# Mutating a minibinder against a putative phosphoglycerate mutase

The target is a putative phosphoglycerate mutase from Hyphomicrobiales.

Target sequence: MTKLPLIYLCRHGQTDWNAAARLQGQSDIPLNRTGEAQARRNGRYLANVLGAGGGTFDFVSSPMLRASATMRAIRREMGLEIDSFRTDERLMEIHFGDWQGYTVAELAKRFPEESARRKADKWNFQPPGAGAETYQSLAGRVAPVFRELVRPTIVVAHGGITRAFLNVFAGMSPAEASQADIPQDRILRASNGHFDWV

Starting binder sequence: MDEIKLRVKGTPVEGESSFDAEDFAEALEVAPKEFGGGSENGEFSIKAPLDEFEDLSEEVRLEKALERAIRNILIVAEDEKAIVEIEVEV

Folding the sequences together gives this model.
């Protein structure tokens, strides 16, 4: 079986929609000031632990503004050319369909039955609207990106991508992955079948 | 308990001449909001539960929200080259 290389998986830094508890999905919201500071913290961590060896990693990001800006900040802190990374559209956040832009509280008030279904089974709930995804279908599009990696890689993506990664590769059930804490100021390290937050 | 208040005061690290207290306060206004909190004039409130922690007790959810708020404040302070005093009101 193909073994994953060393992976550092970073969630993008905070945006104003994170701060307002709004579902972002594929709405292209930029980092806020806290998010920029979080991205720099993660870059400093990687610079400190990898040193000159960091330049030998592959770098891949979601193409979304918040993710690519986080990657550039990380690369700047590592002393690397800030734009020398690839993007992969398969790393874009889960699409929330018509629910993008709303808070969970607003949706619970407006659509109580649908919100209750999501609360009961977040993994398999599909929001209304064109393009809407479940976490199950997200896992399907995300897994190949990681299976294709052959070198140590730094990846910048989203909360949903990290949940999918934990489900597919770290043995988390759909319920566990749905409820997992995915911090923006820490990095998920996958190494030799072990997964930890650094 | 379902809300914790923080009072945050920042001063520049020794020798730092670029510090701007108003800019620092603006950078901090978003730091605690991820969990439904808010900030006005350096005083923050942290509210307990968010839906992403639904399986955890209200006490544990509040603890996680407080931890993240403090970490965000410290990350912003490091970035802005400030020393912070954080007072927790219970």
């Amino acid at each position: 079986m193909t073994k994953l290389p060393l992976i550092y998986l970073c969630r993008h830094g905070q945006t104003d929609w994170n701060a307002a508890a709004r579902l972002q999905g594929q709405s292209d919201i930029p980092l806020n000031r806290t998010g920029e500071a979080q991205a720099r913290r993660n870059g400093r961590y990687l610079a400190n632990v990898l040193g000159a060896g960091g330049g030998t990693f592959d770098f891949v990001s979601s193409p979304m503004l918040r993710a690519s800006a986080t990657m550039r900040a990380i690369r700047r802190e590592m002393g690397l050319e800030i734009d020398s990374f690839r993007t992969d559209e398969r790393l874009m956040e889960i699409h929330f369909g018509d629910w993008q832009g709303y808070t969970v509280a607003e949706l619970a008030k407006r659509f109580p039955e649908e919100s209750a279904r999501r609360k009961a089974d977040k993994w398999n709930f599909q929001p209304p609207g064109a393009g809407a995804e479940t976490y199950q279908s997200l896992a399907g599009r995300v897994a190949p990106v990681f299976r294709e990696l052959v070198r140590p890689t730094i990846v910048v993506a989203h909360g949903g991508i990290t949940r999918a990664f934990l489900n597919v590769f770290a043995g988390m059930s759909p319920a566990e992955a749905s409820q997992a804490d995915i911090p923006q100021d820490r990095i998920l390290r996958a190494s030799n079948g072990h997964f930890d937050w650094v | 308990m379902d809300e914790i208040k923080l009072r945050v005061k920042g001063t520049p690290v020794e020798g730092e001449s670029s510090f701007d207290a108003e800019d620092f306060a603006e950078a901090l206004e978003v730091a605690p909001k991820e969990f439904g909190g808010g900030s006005e004039n350096g005083e923050f409130s942290i509210k307990a539960p968010l839906d992403e922690f639904e399986d955890l007790s209200e006490e544990v959810r509040l603890e996680k929200a407080l931890e993240r708020a403090i970490r965000n404040i410290l990350i912003v302070a490091e970035d802005e080259k400030a020393i912070v005093e954080i007072e927790v009101e219970v």

All structures and binding effects described here are computed predictions, not measurements.

## 1. E54Y + R71H

Q: How would predicted binding shift if the starting binder, our first template, took on E54Y + R71H?

A: It would likely weaken sharply, with no reliable pose. The binder's loop residue Glu54 has no steady target contact, but Arg71, on helix 2, forms a salt bridge with target Asp185 and lies against Arg186. Shorter, mostly neutral histidine probably cannot keep that bridge, though neither mutation is tested alone.

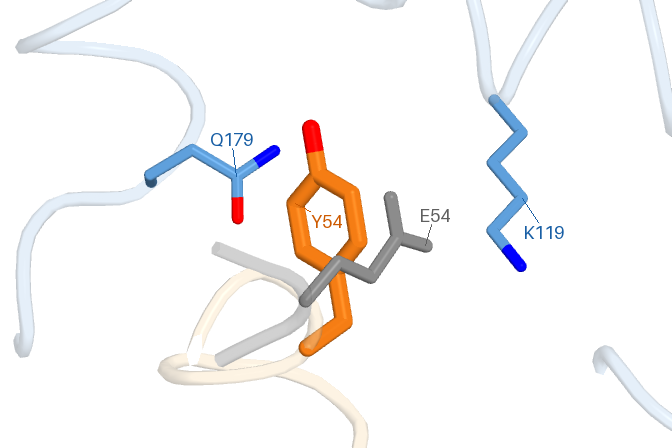
E54Y overlaid on the template's pose near target Lys119 and Gln179, with the old side chain gray, the new one orange and target residues blue. Throughout, dashed lines are the polar contacts of just the one model drawn; a bond that most other predictions lack is treated as absent in the text.

## 2. V30Q

Q: Would swapping the template for the V30Q mutant improve predicted binding?

A: No, it is a lateral change. On binder helix 1, Val30 makes no lasting contact. The longer glutamine rests against target Arg33, apparently to little effect.

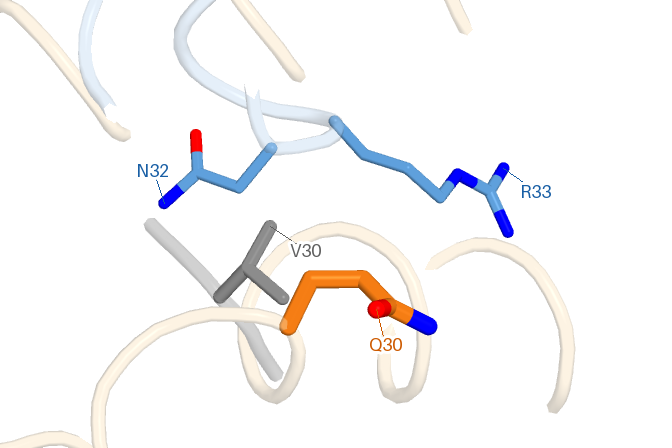
V30Q near target Asn32 and Arg33, with the old binder overlaid on the new pose.

## 3. E34L + R71H

Q: How does E34L + R71H look for predicted binding?

A: Very poor, and the pose becomes uncertain. The binder's loop residue Glu34 has no stable contact to lose. Both mutants carrying R71H fare badly, which suggests, without proving, that the bridge to target Asp185 matters.

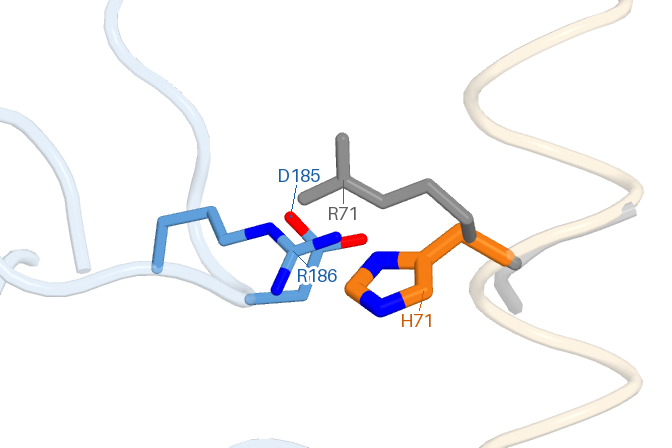
R71H beside target Asp185 and Arg186.

## 4. I75R

Q: True or false: I75R is predicted to cost the binder some of its binding.

A: True; much is lost, and no dependable pose emerges. Ile75, on binder helix 2, nestles against target Ala37, Gln38, Arg41 and Asp185. A long, positive side chain probably fits badly there, especially beside Arg41.

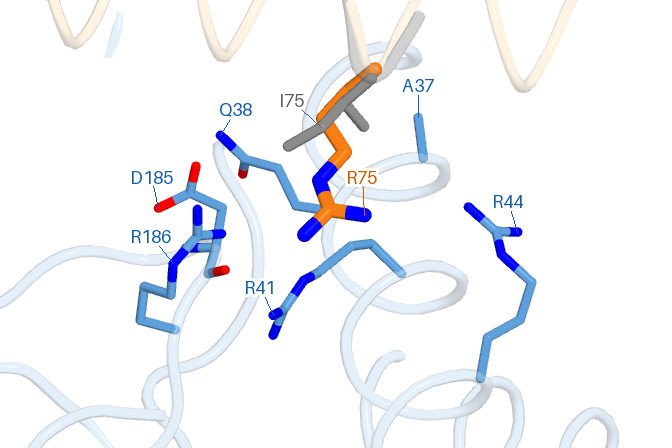
I75R overlaid on the template's pose among target Ala37, Gln38, Arg41, Arg44, Asp185 and Arg186.

## 5. D51E

Q: Is it correct to say that the D51E mutant outperforms the template in predicted binding?

A: Incorrect; it is on par. The binder's loop residue Asp51 has no steady partner. Glutamate reaches target Val104 and Ala105, but these nonpolar side chains offer its charge nothing, which may explain the tie.

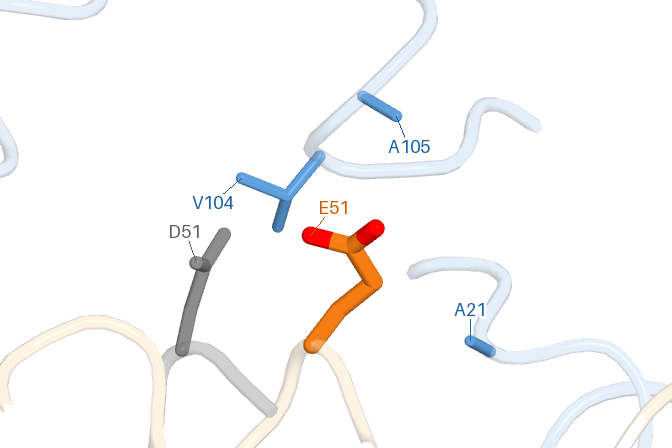
D51E near target Ala21, Val104 and Ala105.

## 6. K33N

Q: How would predicted binding shift if the binder took on K33N?

A: It would likely weaken, leaving the pose in doubt. Asparagine is shorter and uncharged, but the binder's loop residue Lys33 has no regular target contact here, so contacts do not explain the loss.

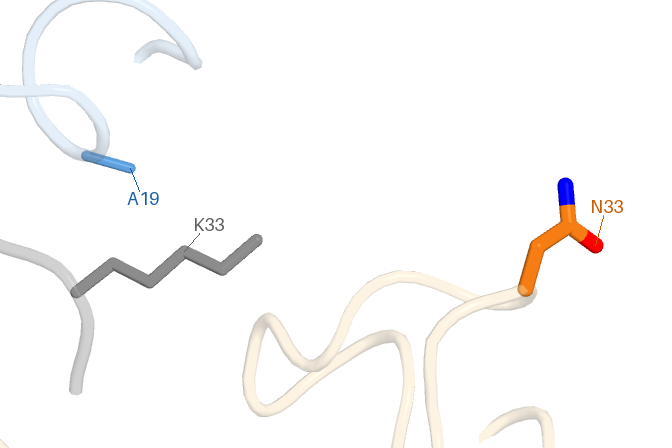
K33N overlaid on the template's pose near target Ala19.

## 7. L50E

Q: Would swapping the template for the L50E mutant improve predicted binding?

A: Yes, an improvement, and this mutant becomes the template. Leu50, in a binder loop, makes no consistent contact, and glutamate only grazes target Ala105. A charged residue may suit this loop better, but the contact hardly accounts for the gain.

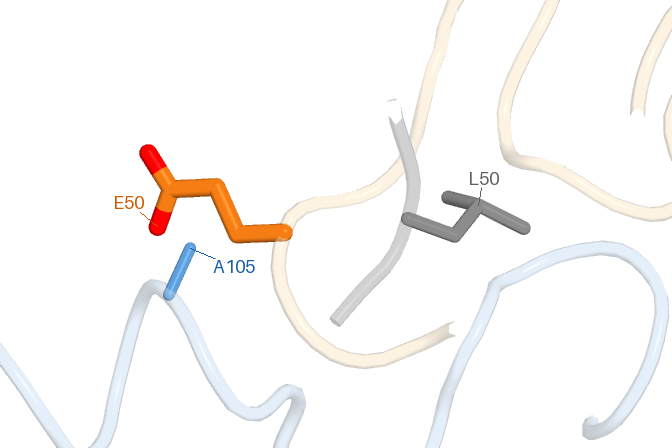
L50E near target Ala105.

## 8. I75F

Q: How does I75F look for predicted binding?

A: Very poor, with no trustworthy pose. Phenylalanine keeps the hydrophobic character of binder Ile75, but its ring is probably too bulky for the space among target Ala37, Gln38, Arg41 and Asp185. Together with I75R, this suggests a size limit.

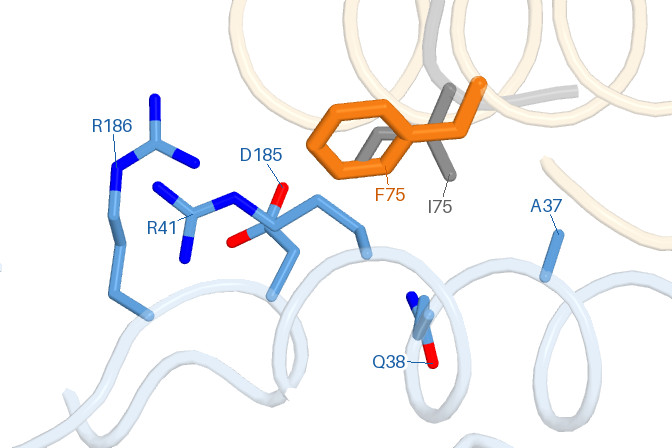
I75F among target Ala37, Gln38, Arg41, Asp185 and Arg186.

## 9. E34D + D79E

Q: True or false: E34D + D79E is predicted to cost the binder some of its binding.

A: False; it gains binding, and both mutations join the template. Binder Glu34 only brushes target Gln14, Ala19 and Gln184, whereas the shorter Asp34 hydrogen-bonds to Gln14. On helix 2, Glu79 preserves Asp79's salt bridges to target Arg40 and Arg44 and its contact with Ala37.

Elsewhere, binder Asp51 gains a salt bridge and a backbone hydrogen bond with target Lys122, and binder Phe53 a backbone hydrogen bond with Gln179, while Ile75 slips off Gln38. This mutant cannot apportion credit between its mutations.

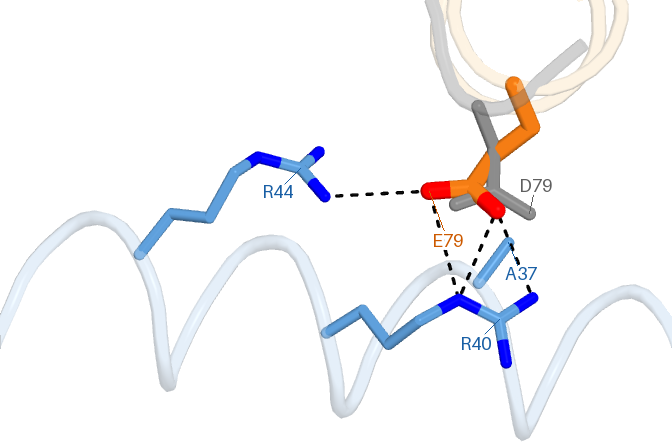
D79E beside target Ala37, Arg40 and Arg44.

## 10. F35L + E54D

Q: Is it correct to say that the F35L + E54D mutant outperforms the template in predicted binding?

A: Incorrect; it underperforms badly. In the binder's loops, Phe35 skims target Ala19 and Ala21, while Leu35 makes no steady contact. Glu54 packs against and hydrogen-bonds to target Gln179, but the shorter Asp54 pairs with Arg118 instead.

Binder Asp51 loses Arg118 and Val104, and Asp23 loses its bridge to target Arg33. New links from binder Glu52 to Arg11 and Asp55 to Gln179 apparently do not compensate. Either mutation could be responsible.

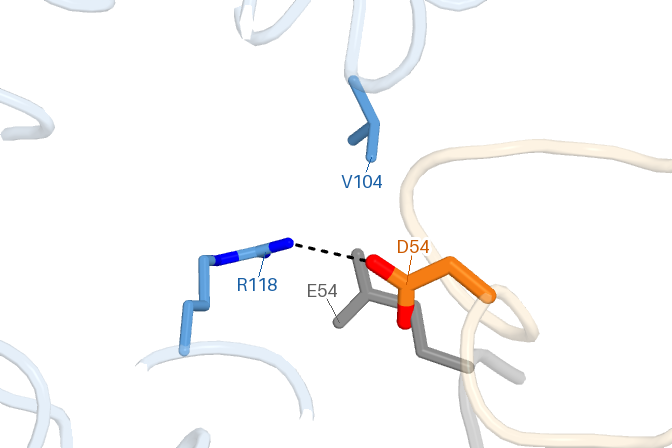
E54D near target Val104 and Arg118, with the old binder overlaid on the new pose.

## 11. V30Q

Q: How would predicted binding shift if the current template took on V30Q?

A: It would probably strengthen greatly, and the mutation is carried forward. Binder Val30 now lightly touches target Gln14, Asp16, Ala19, Asn32 and Thr34. Glutamine makes a backbone hydrogen bond with Gln14 and packs against Ala19, although binder Glu78 loses its bridge to Arg44. The same mutation was neutral in mutant 2, so the intervening changes probably put this polar patch within reach.

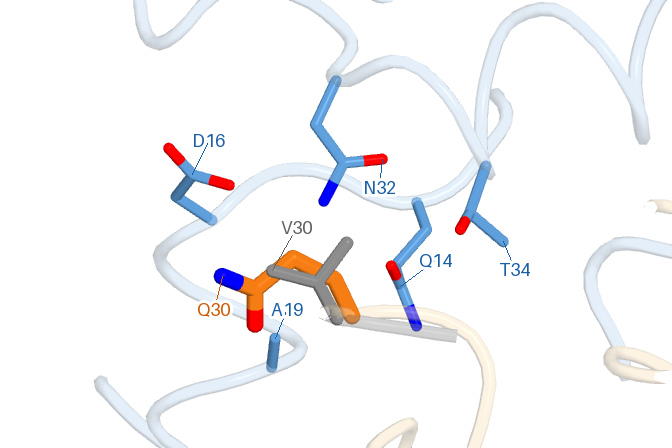
V30Q among target Gln14, Asp16, Ala19, Asn32 and Thr34.

## 12. F53Y + N72S

Q: Would swapping the template for the F53Y + N72S mutant improve predicted binding?

A: No, a large setback. The binder's loop residue Phe53 lies against target Asp181 and makes a backbone hydrogen bond with Gln179; tyrosine merely grazes Asp181. On helix 2, Asn72 hydrogen-bonds to target Gln38, whereas the shorter serine just brushes Thr34.

The pose shifts, separating binder Asp23 and Ala27 from target Arg33 and breaking the Gln30 bond to Gln14, despite new contacts from binder Asp34 and Glu78. The two mutations' effects cannot be separated.

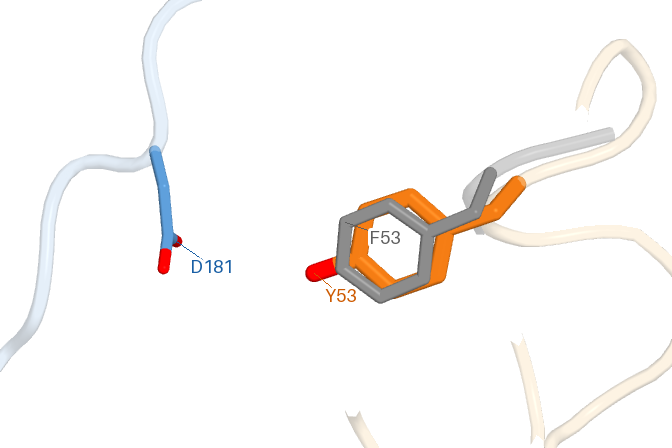
F53Y near target Asp181, with the old binder overlaid on the new pose.

## 13. Q30K

Q: How does Q30K look for predicted binding?

A: Very poor; the binder has no convincing placement. Binder Gln30 fits against target Gln14 and Ala19 with a neutral amide that can donate and accept hydrogen bonds. Lysine, longer, charged and only a donor, probably cannot reproduce that fit.

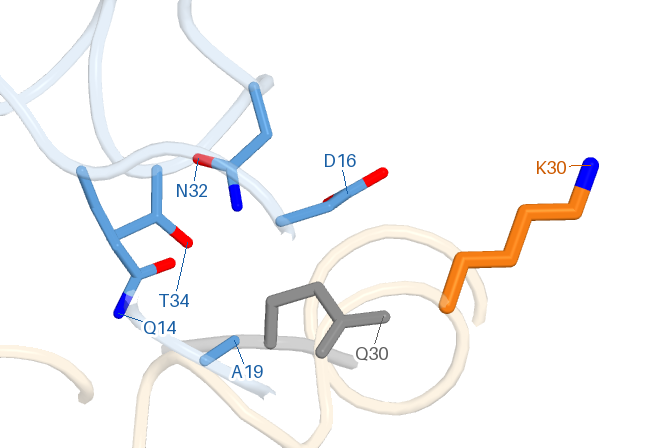
Q30K overlaid on the template's pose among target Gln14, Asp16, Ala19, Asn32 and Thr34.

## 14. K33Q

Q: True or false: K33Q is predicted to cost the binder some of its binding.

A: True, binding is lost. Binder Lys33 now rests on target Ala19, but so does glutamine, leaving the loss unexplained by contacts. Since K33N also hurts, lysine's charge or length may matter.

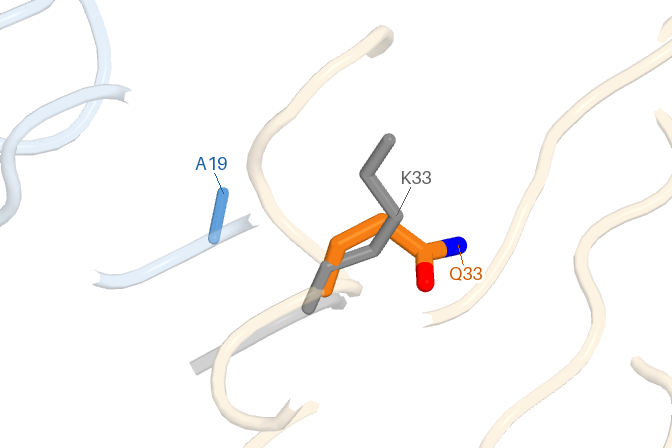
K33Q beside target Ala19.

## 15. D34E

Q: Is it correct to say that the D34E mutant outperforms the template in predicted binding?

A: Incorrect; it falls far behind. Like Asp34, binder Glu34 hydrogen-bonds to target Gln14, and it also reaches Asn18. However, binder Gln30 loses its hold on Gln14 and Ala19, while Glu78 regains Arg44. The extra methylene seems to disturb the neighboring contacts.

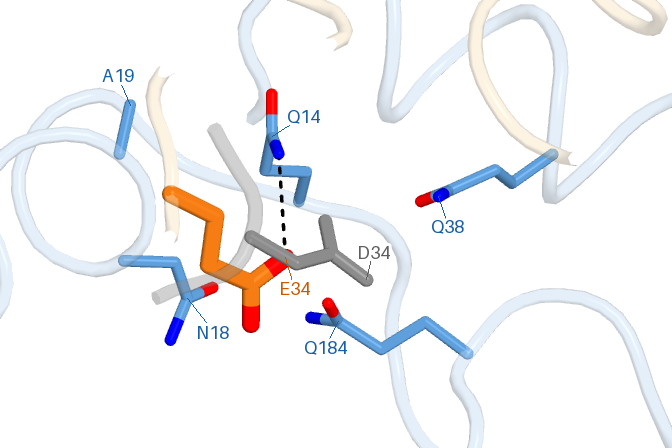
D34E among target Gln14, Asn18, Ala19, Gln38 and Gln184.

## 16. D34L

Q: How would predicted binding shift if the binder took on D34L?

A: It would likely weaken severely. Leucine cannot make the hydrogen bond from binder Asp34 to target Gln14, and only skims Gln14 and Ala19. A new bridge from binder Glu26 to target Arg33 apparently falls short of replacing it.

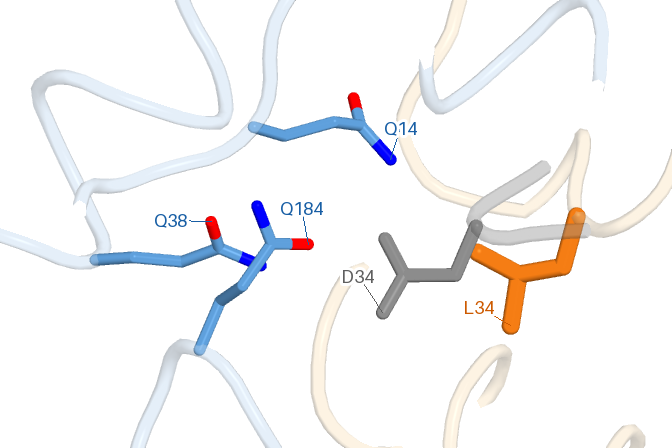
D34L near target Gln14, Gln38 and Gln184.

## What the target wants

The best design is mutant 11, carrying V30Q + E34D + L50E + D79E. It has a confidently modelled interface and far better predicted binding than the start.

Final binder sequence: MDEIKLRVKGTPVEGESSFDAEDFAEALEQAPKDFGGGSENGEFSIKAPEDEFEDLSEEVRLEKALERAIRNILIVAEEEKAIVEIEVEV

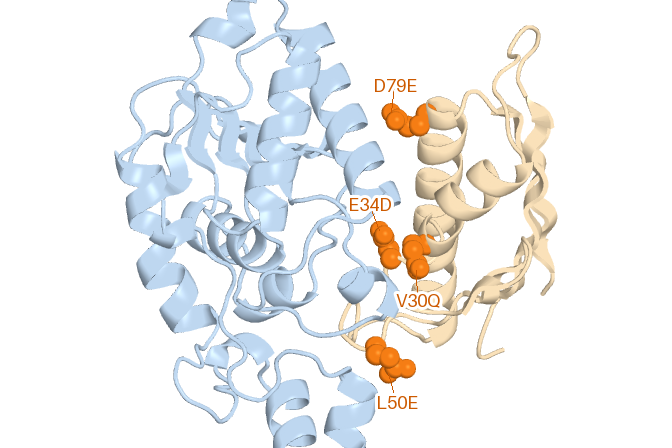
The final complex, with the target pale blue, the binder pale orange and side chains that differ from the start as orange spheres.

The predictions favor a neutral amide at binder position 30 and a short acid at 34, both hydrogen-bonding to target Gln14, with Lys33 against Ala19. On helix 2, they favor compact, hydrophobic Ile75 against target Ala37, Gln38 and Asp185. They also prefer glutamate to leucine at 50, for unclear reasons.

Complementary charges surround these contacts. Binder Asp23 and Glu80 pair with target Arg33, Glu79 with Arg40 and Arg44, Asp51 with Arg118 and Lys122, Arg68 with Asp181, and Arg71 with Asp185. Binder Asn72 hydrogen-bonds to Gln38, and Phe53 and Glu54 hold Gln179. These roles rest mainly on modelled contacts and paired mutations, so they are less certain.

The predictions argue against larger side chains at binder position 75, lysine at 30, amides at 33, and glutamate or leucine at 34 once Gln30 is in place. They favor polar contacts that fit together over extra contacts that displace their neighbors.